Biochemist: A lone tryptophan, on a loop between nearby arginines, marks this site on 2-amino-4-hydroxy-6-hydroxymethyldihydropteridine diphosphokinase from an Armatimonadota bacterium. The binder is a nanobody, numbered sequentially rather than by an antibody scheme.

The target sequence is: MRVERPEEKTRKRCGYLSLGSNQGERRENLRKAVTALGKSGRIVVKRISRVYETAPIGEIAQADFLNLVVEIETQLSARELLAKTRQIEKEAGRVEGPRWGSRVIDIDILLLGAEQVKDEDLTIPHPRMLERAFVMVPLAELEPGLILENERAEMIAARLAKEQRIGAGIPL

The starting nanobody is: QVQLVESGGGLVQPGGRLRLSCAASGFRGRVTIDQWYRQSPGTERELVAAIDNRDGSTDYGDSVKGRFTISRDNAKTTVYLEMNSLKPEDTATYYCSAYEFKVRYWGRGTQVTVSS

Backbone model:
Amino acid sequence: MRVERPEEKTRKRCGYLSLGSNQGERRENLRKAVTALGKSGRIVVKRISRVYETAPIGEIAQADFLNLVVEIETQLSARELLAKTRQIEKEAGRVEGPRWGSRVIDIDILLLGAEQVKDEDLTIPHPRMLERAFVMVPLAELEPGLILENERAEMIAARLAKEQRIGAGIPL
Amino acid sequence: QVQLVESGGGLVQPGGRLRLSCAASGFRGRVTIDQWYRQSPGTERELVAAIDNRDGSTDYGDSVKGRFTISRDNAKTTVYLEMNSLKPEDTATYYCSAYEFKVRYWGRGTQVTVSS
Repeated sequence: MRVERPEEKTRKRCGYLSLGSNQGERRENLRKAVTALGKSGRIVVKRISRVYETAPIGEIAQADFLNLVVEIETQLSARELLAKTRQIEKEAGRVEGPRWGSRVIDIDILLLGAEQVKDEDLTIPHPRMLERAFVMVPLAELEPGLILENERAEMIAARLAKEQRIGAGIPL
Repeated sequence: QVQLVESGGGLVQPGGRLRLSCAASGFRGRVTIDQWYRQSPGTERELVAAIDNRDGSTDYGDSVKGRFTISRDNAKTTVYLEMNSLKPEDTATYYCSAYEFKVRYWGRGTQVTVSS
């Protein structure tokens, strides 16, 4: 009989999160989210990529996103990390965001160590990460030699940047 | 291919009710169908209802508050709009909208006509 148990804490692991904002004071929203991650007491923010502005991919006009990738170190399980990122998103929307479902801040888990997770509400590695310049460009900035699908992150990012509009990176 | 399909539109008398459904297909990851919009000819697209997939909270446009209810099937990626006490002013093409990883997608729309 398989016993379901709570998410198990493991040794410290390196993870990568994609943060985005397309409403209000977008850079300040990103700063607040990064600060909230670091204040959790269970997540250490190691590195922060530059901020990249992206146009919507093939879609009708919305406010452009500002995007960055954060490298973290944590002992949180995948489930605990998801819960924390969702809490940060909710608090940002509750305090500053419009009520219309606009995204003051989006936090997506890209990678957590070598985890392979395929749950209804959580997939790690993130299933869309290799398709988005707004993820791969900032990720490759931090870890150009990271191997994803037998290819270096910098090569994936370079290819996507030719196909998708992405601005020059600016410091957070 | 990513598709959003609205259904349930039609012709209804004033005071009537309709239930719209929106289903998603072709998405590879987690998709959030979270909004309904409407558009009448010669007007801009108007946000009608929204549901926050994180905590389930809802919000509505002033003109439909108290008459329309947005809800989600927790087991599937299907979202509904219950429309009660319909008025001729509610006549429009209704679009659902979904969000996946910083990209917003739109359905092709379903027509709702409220007329005697």

Structural biologist: Every structure and binding effect here is predicted by computation, not measured in a laboratory. Each candidate makes swaps in the nanobody and is compared with the parent sequence, the best design so far.

Biochemist: What does K to R at position 102, in CDR3, do?

Structural biologist: It is computed to be favorable and carries forward. The starting nanobody has no reliable placement, but now its R102 forms a salt bridge with target D108, hydrogen-bonds to S18, N67 and the backbone of S18 and L19, and lies against G20, F65, D106 and F134. Lysine has the same charge, so the gain probably comes from arginine's flat group of several hydrogen-bond donors.

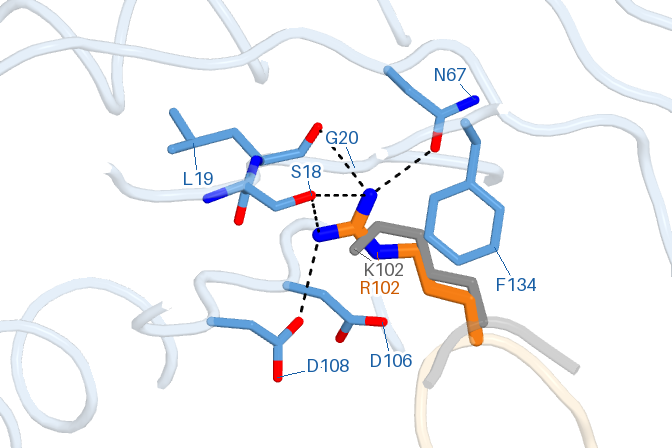
K to R at position 102, old side chain gray and new orange, with target residues including S18, N67 and D108 in blue. Only one of the repeated predictions is pictured each time, with dashes for its possible hydrogen bonds; the text counts only contacts that most of the models share.

Biochemist: What about R to K at position 54, F to K at 101 and V to L at 103?

Structural biologist: That scores far below the parent sequence, with no dependable pose. In the parent, binder R54 pairs with target E89, V103 grazes target R132, and F101 nestles against target H126, F134 and V135. Lysine at 101 may dislike that partly greasy recess, bordered by target R128 and R132.

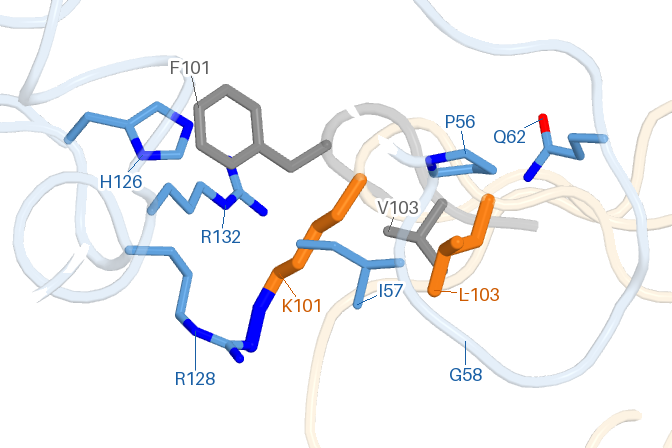
F to K at position 101 and V to L at 103, near target I57, H126 and R132.

Biochemist: And R to Q at position 28, D to E at 55 and F to N at 101?

Structural biologist: The combination is computed to be unfavorable, and its placement is uncertain. It removes the charge that pairs with target E131, lengthens the acid that pairs with target K90, and replaces a well-packed ring with a small amide. Any of these could contribute.

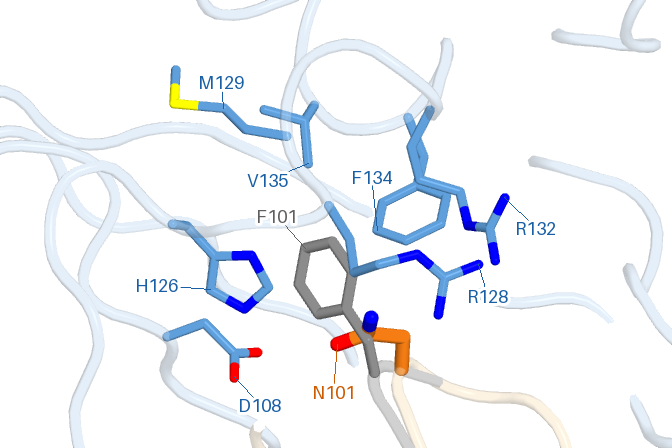
F to N at position 101, laid onto the parent's pose beside target H126, F134 and V135.

Biochemist: How do R to L at position 54, Y to P at 99 and R to K at 102 fare?

Structural biologist: They score below the parent sequence, without a settled pose. Reverting 102 probably weakens its hydrogen-bond network, but leucine also cannot form the salt bridge to target E89, and proline lacks the tyrosine side chain that meets target D106.

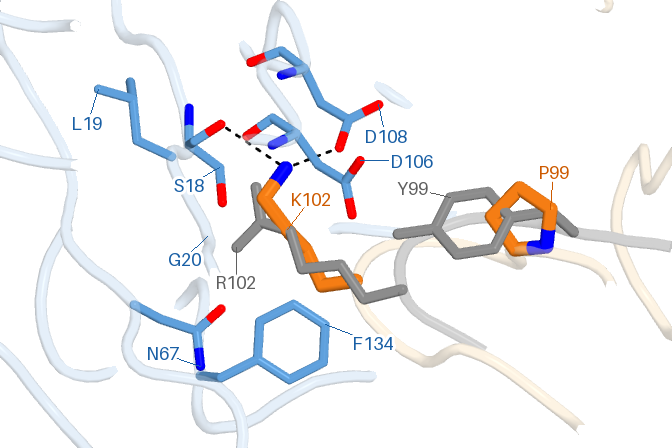
R to K at position 102 and Y to P at 99, with target S18, D106 and D108.

Biochemist: Take Y to W at position 99, F to L at 101 and R to G at 102.

Structural biologist: These CDR3 swaps are computed to be strongly unfavorable. No clear pose emerges. Glycine has no side chain to reach target N67 or D108, a likely cause, although its neighbor at 101 and the tyrosine change too.

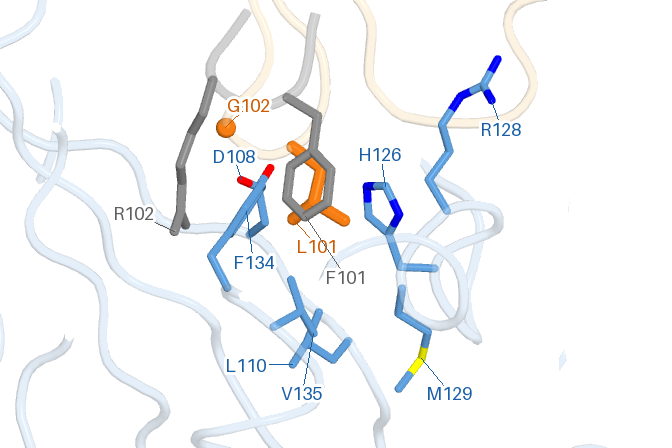
F to L at position 101 and R to G at 102, with target D108, H126 and F134.

Biochemist: What about D to S at position 59 alone?

Structural biologist: It scores about level with the parent sequence, which stays unchanged. This CDR2 aspartate only brushes target R99 and W100, the loop tryptophan, while serine rests against W100. The charge seems to matter little here.

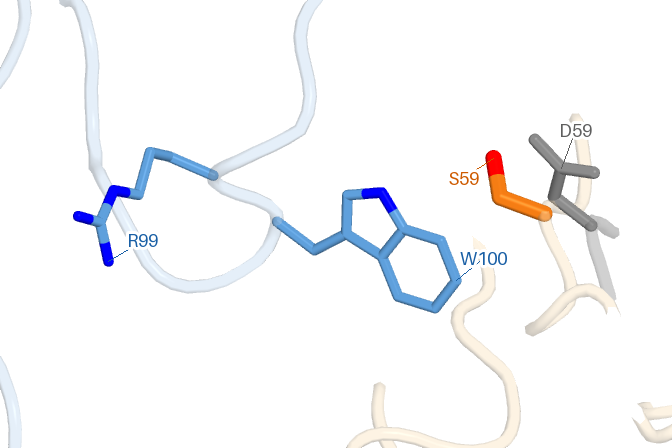
D to S at position 59, beside target R99 and W100.

Biochemist: And Y to P at position 99, F to L at 101 and R to E at 104?

Structural biologist: This candidate scores far below the parent sequence and cannot be placed reliably. Binder R104 hardly meets target G101, whereas Y99 lies against target R103 and hydrogen-bonds to D106. Proline might both remove those contacts and distort CDR3.

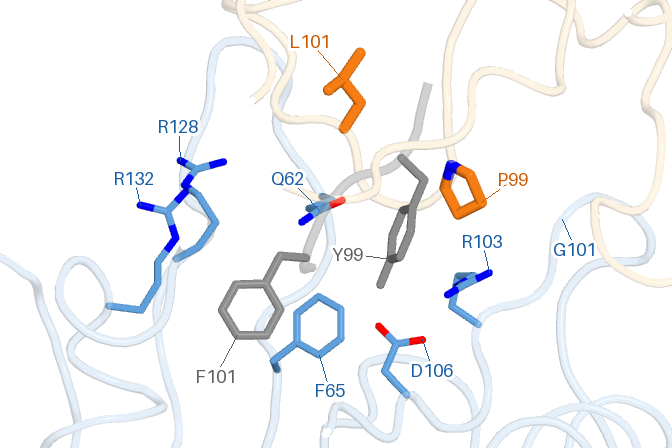
F to L at position 101 and Y to P at 99, laid onto the parent's pose near target R103, D106 and R128.

Biochemist: What follows from G to R at position 29, D to N at 59 and R to I at 102?

Structural biologist: The set is computed to be very unfavorable, leaving no trustworthy pose. Binder G29 and D59 make only glancing contacts, so suspicion falls on isoleucine, whose side chain offers neither charge nor hydrogen bonds to the pocket around target D108.

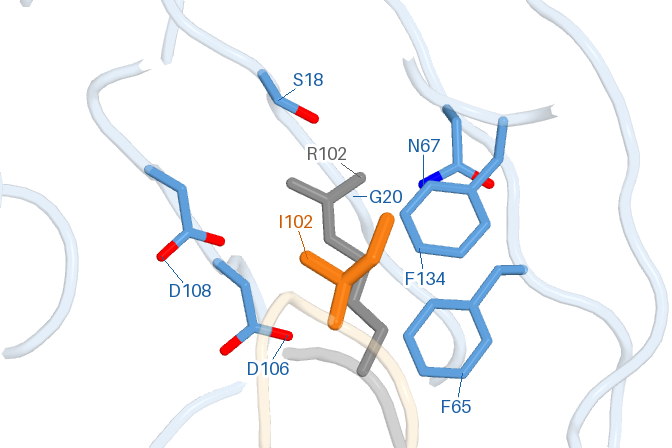
R to I at position 102, among target S18, N67 and D108.

Biochemist: How about D to R at position 55, R to L at 102 and Y to M at 105?

Structural biologist: It scores well below the parent sequence, with its position unresolved. Leucine cannot pair with target D108, and arginine at 55 would face target K90 with a like charge. Binder Y105 has only faint contacts to lose.

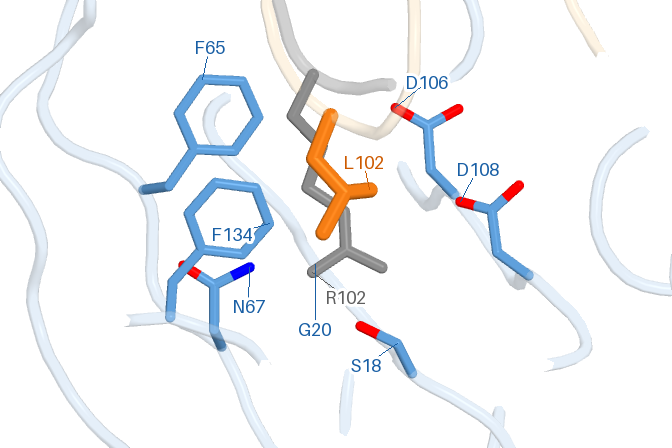
R to L at position 102, among target F65, D108 and F134.

Biochemist: And G to A at position 29, R to L at 30 and F to L at 101?

Structural biologist: This candidate scores above the parent sequence and replaces it. In CDR1, R30 sits close to target R86, whereas L30 rests on target D121 and P127, plausibly trading repulsion for packing. Binder A29 touches only lightly, and L101 keeps the phenylalanine's partners. Binder Y105 also gains a hydrogen bond to target R132. No single swap can take the credit, but leucine at 101 is evidently tolerated.

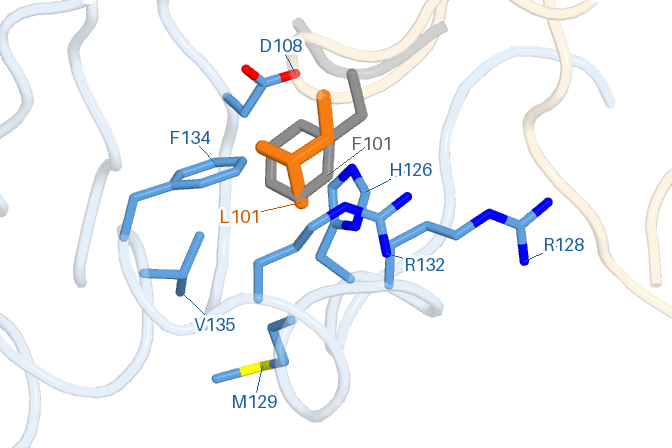
F to L at position 101, with target H126, F134 and V135.

Biochemist: What do D to N at position 59, R to Q at 102 and V to I at 103 give?

Structural biologist: They are computed to be unfavorable. Positions 59 and 103 keep their partners. Glutamine at 102 still hydrogen-bonds to target N67 but loses the bond to S18 and the salt bridge to D108, suggesting that a neutral donor does only part of arginine's job.

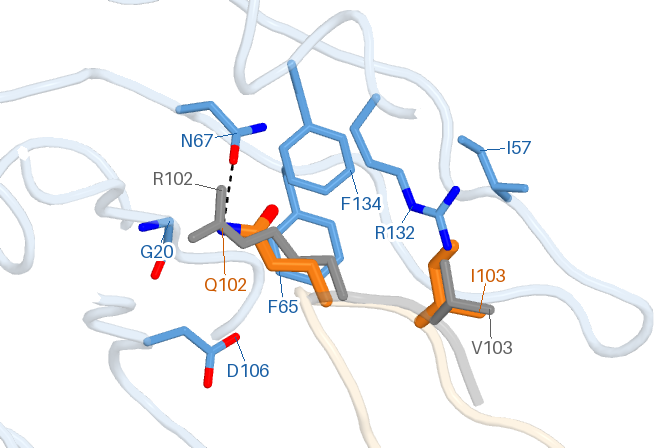
R to Q at position 102 and V to I at 103, with target I57, N67 and F134.

Biochemist: Consider V to T at position 31, D to W at 59 and R to N at 102.

Structural biologist: That scores far below the parent sequence, with no convincing pose. Binder V31 has little contact to lose. Asparagine is neutral and probably too short for the arginine's pocket, while tryptophan at 59 might crowd target W100.

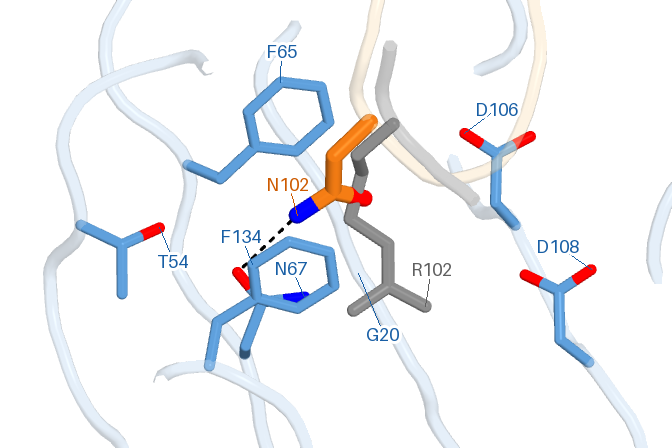
R to N at position 102, near target F65, N67 and D108.

Biochemist: What about R to T at position 28, A to L at 29 and R to T at 102?

Structural biologist: The result is computed to be strongly unfavorable, and the placement is unclear. Both CDR1 residues merely skim the target in the parent sequence, so the likelier cost is threonine's inability to span target S18, N67 and D108.

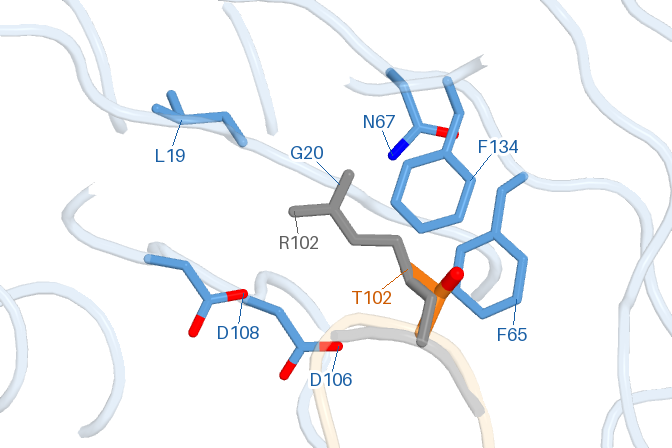
R to T at position 102, near target G20, N67 and D108.

Biochemist: And R to S at position 54, V to L at 103 and Y to H at 105?

Structural biologist: Together they score below the parent sequence. Serine keeps contact with target R86 but loses E89. Leucine keeps target I57 but loses R132, and histidine drops the tyrosine's hydrogen bond to that same arginine. These losses may add up.

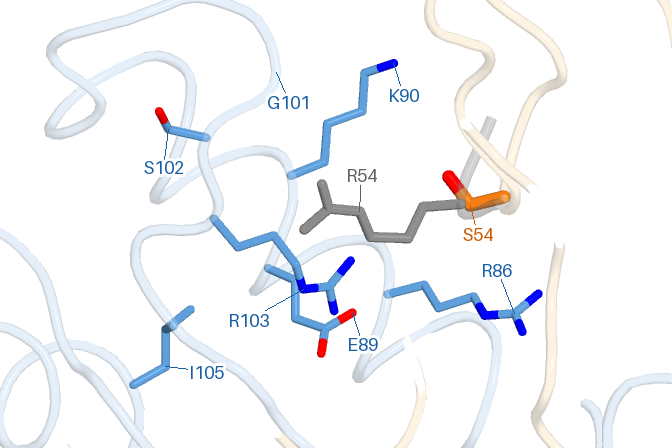
R to S at position 54, with target R86, E89 and R103.

Biochemist: How do R to K at position 28, V to I at 31 and I to D at 33 fare?

Structural biologist: These CDR1 swaps are computed to be strongly favorable, and all enter the parent sequence. Binder I33 has no stable partner, but D33 forms a salt bridge with target R103. Where R28 only grazes the surface, K28 pairs with target E131 and lies along P127 and R128, despite the latter's like charge. Binder I31 makes no lasting contact, and the G26 backbone gains a hydrogen bond to target R128. The new salt bridges plausibly explain the gain, though neither is tested alone.

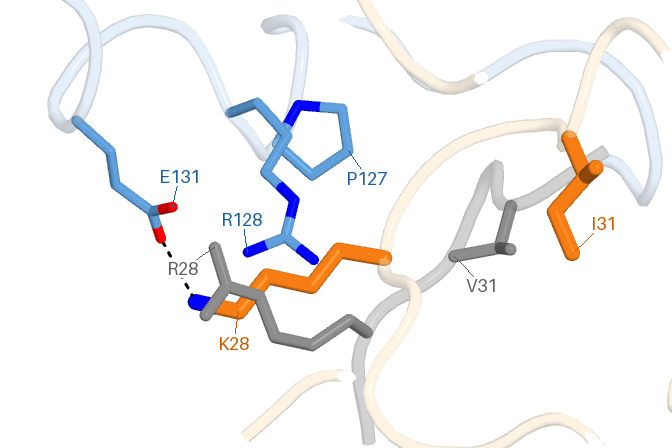
R to K at position 28 and V to I at 31, with target P127, R128 and E131.

Biochemist: What does F to L at position 27 do?

Structural biologist: It scores below the parent sequence. Either residue just brushes target R128, so the direct contacts don't explain it. Perhaps the ring supports the shape of CDR1.

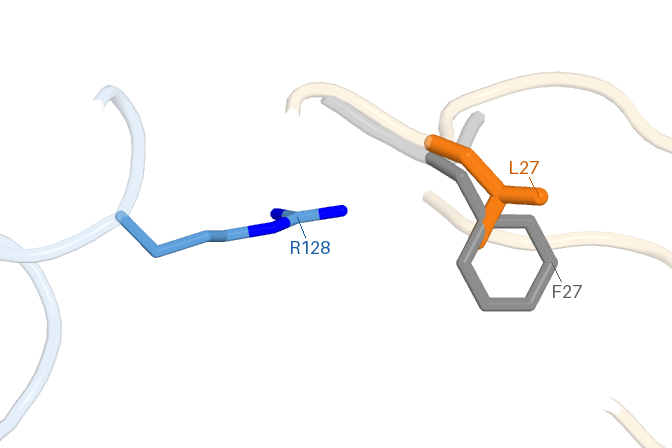
F to L at position 27, beside target R128.

Biochemist: And A to L at position 29, L to S at 101 and Y to M at 105?

Structural biologist: That is computed to be very unfavorable. Serine makes hydrogen bonds to target D108 and R132 but gives up leucine's packing against H126, R128 and F134. Position 29 leaves target P127, and the hydrogen bonds from binder Y105 and G26 disappear. The new polar contacts apparently cannot compensate.

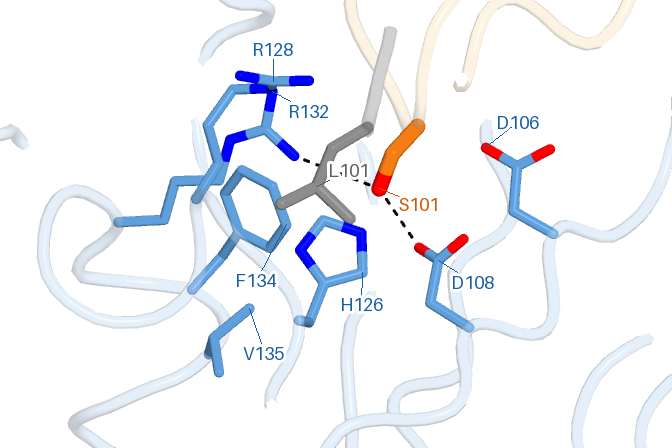
L to S at position 101, with target D108, R132 and F134.

Biochemist: What about K to W at position 28, R to P at 54 and L to I at 101?

Structural biologist: This candidate scores far below the parent sequence. The pose shifts, and the salt bridges from position 28 to target E131 and from 54 to target E89 vanish. Isoleucine keeps leucine's partners, which points toward the other two swaps without clearing it.

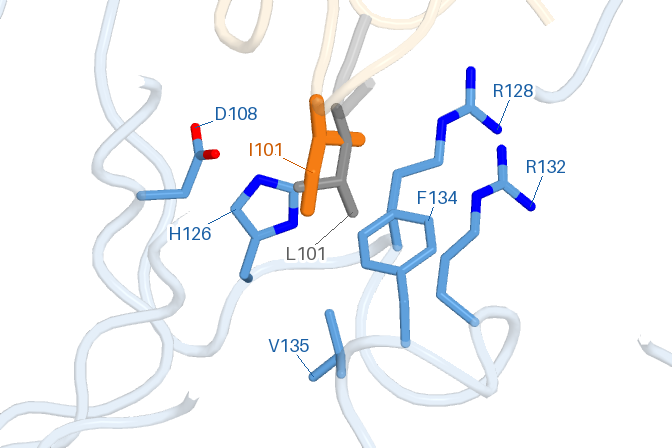
L to I at position 101, with target H126, R128 and F134.

Biochemist: Which design comes out best overall?

Structural biologist: The one carrying K28, A29, L30, I31, D33, L101 and R102. It scores far above the start, and its interface is predicted with confidence.

Its sequence is: QVQLVESGGGLVQPGGRLRLSCAASGFKALITDDQWYRQSPGTERELVAAIDNRDGSTDYGDSVKGRFTISRDNAKTTVYLEMNSLKPEDTATYYCSAYELRVRYWGRGTQVTVSS

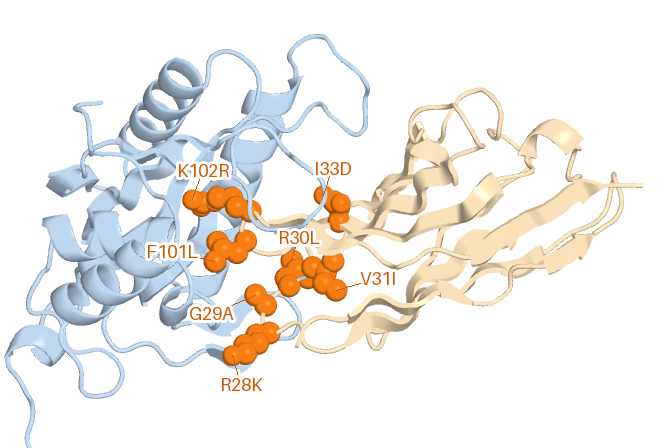
The whole final complex, with the target pale blue, the binder pale orange and side chains that differ from the start as orange spheres.

Biochemist: So what does this target want from a binder?

Structural biologist: The predictions favor a CDR3 arginine at 102, pairing with target D108 and hydrogen-bonding to S18, L19 and N67. It is the only gain traced to a single swap. Beside it, they favor a hydrophobic residue at 101, leucine or phenylalanine, against target H126 and F134, and tyrosines at 99 and 105 to bond with target D106 and R132.

Around that core, they favor complementary charges: binder K28 with target E131, binder D33 with target R103, binder R54 with target E89, and binder D55 with target K90. Leucine at 30 and a small residue at 29 appear to suit the surface around target D121 and P127, while position 59, beside target W100, accepts aspartate or serine.

The predictions argue against replacing the binder's R102 or trimming its F27 to leucine. With less certainty, because those swaps come in groups, they also disfavor polar residues at 101, proline at 54 or 99, and removing or reversing the paired charges.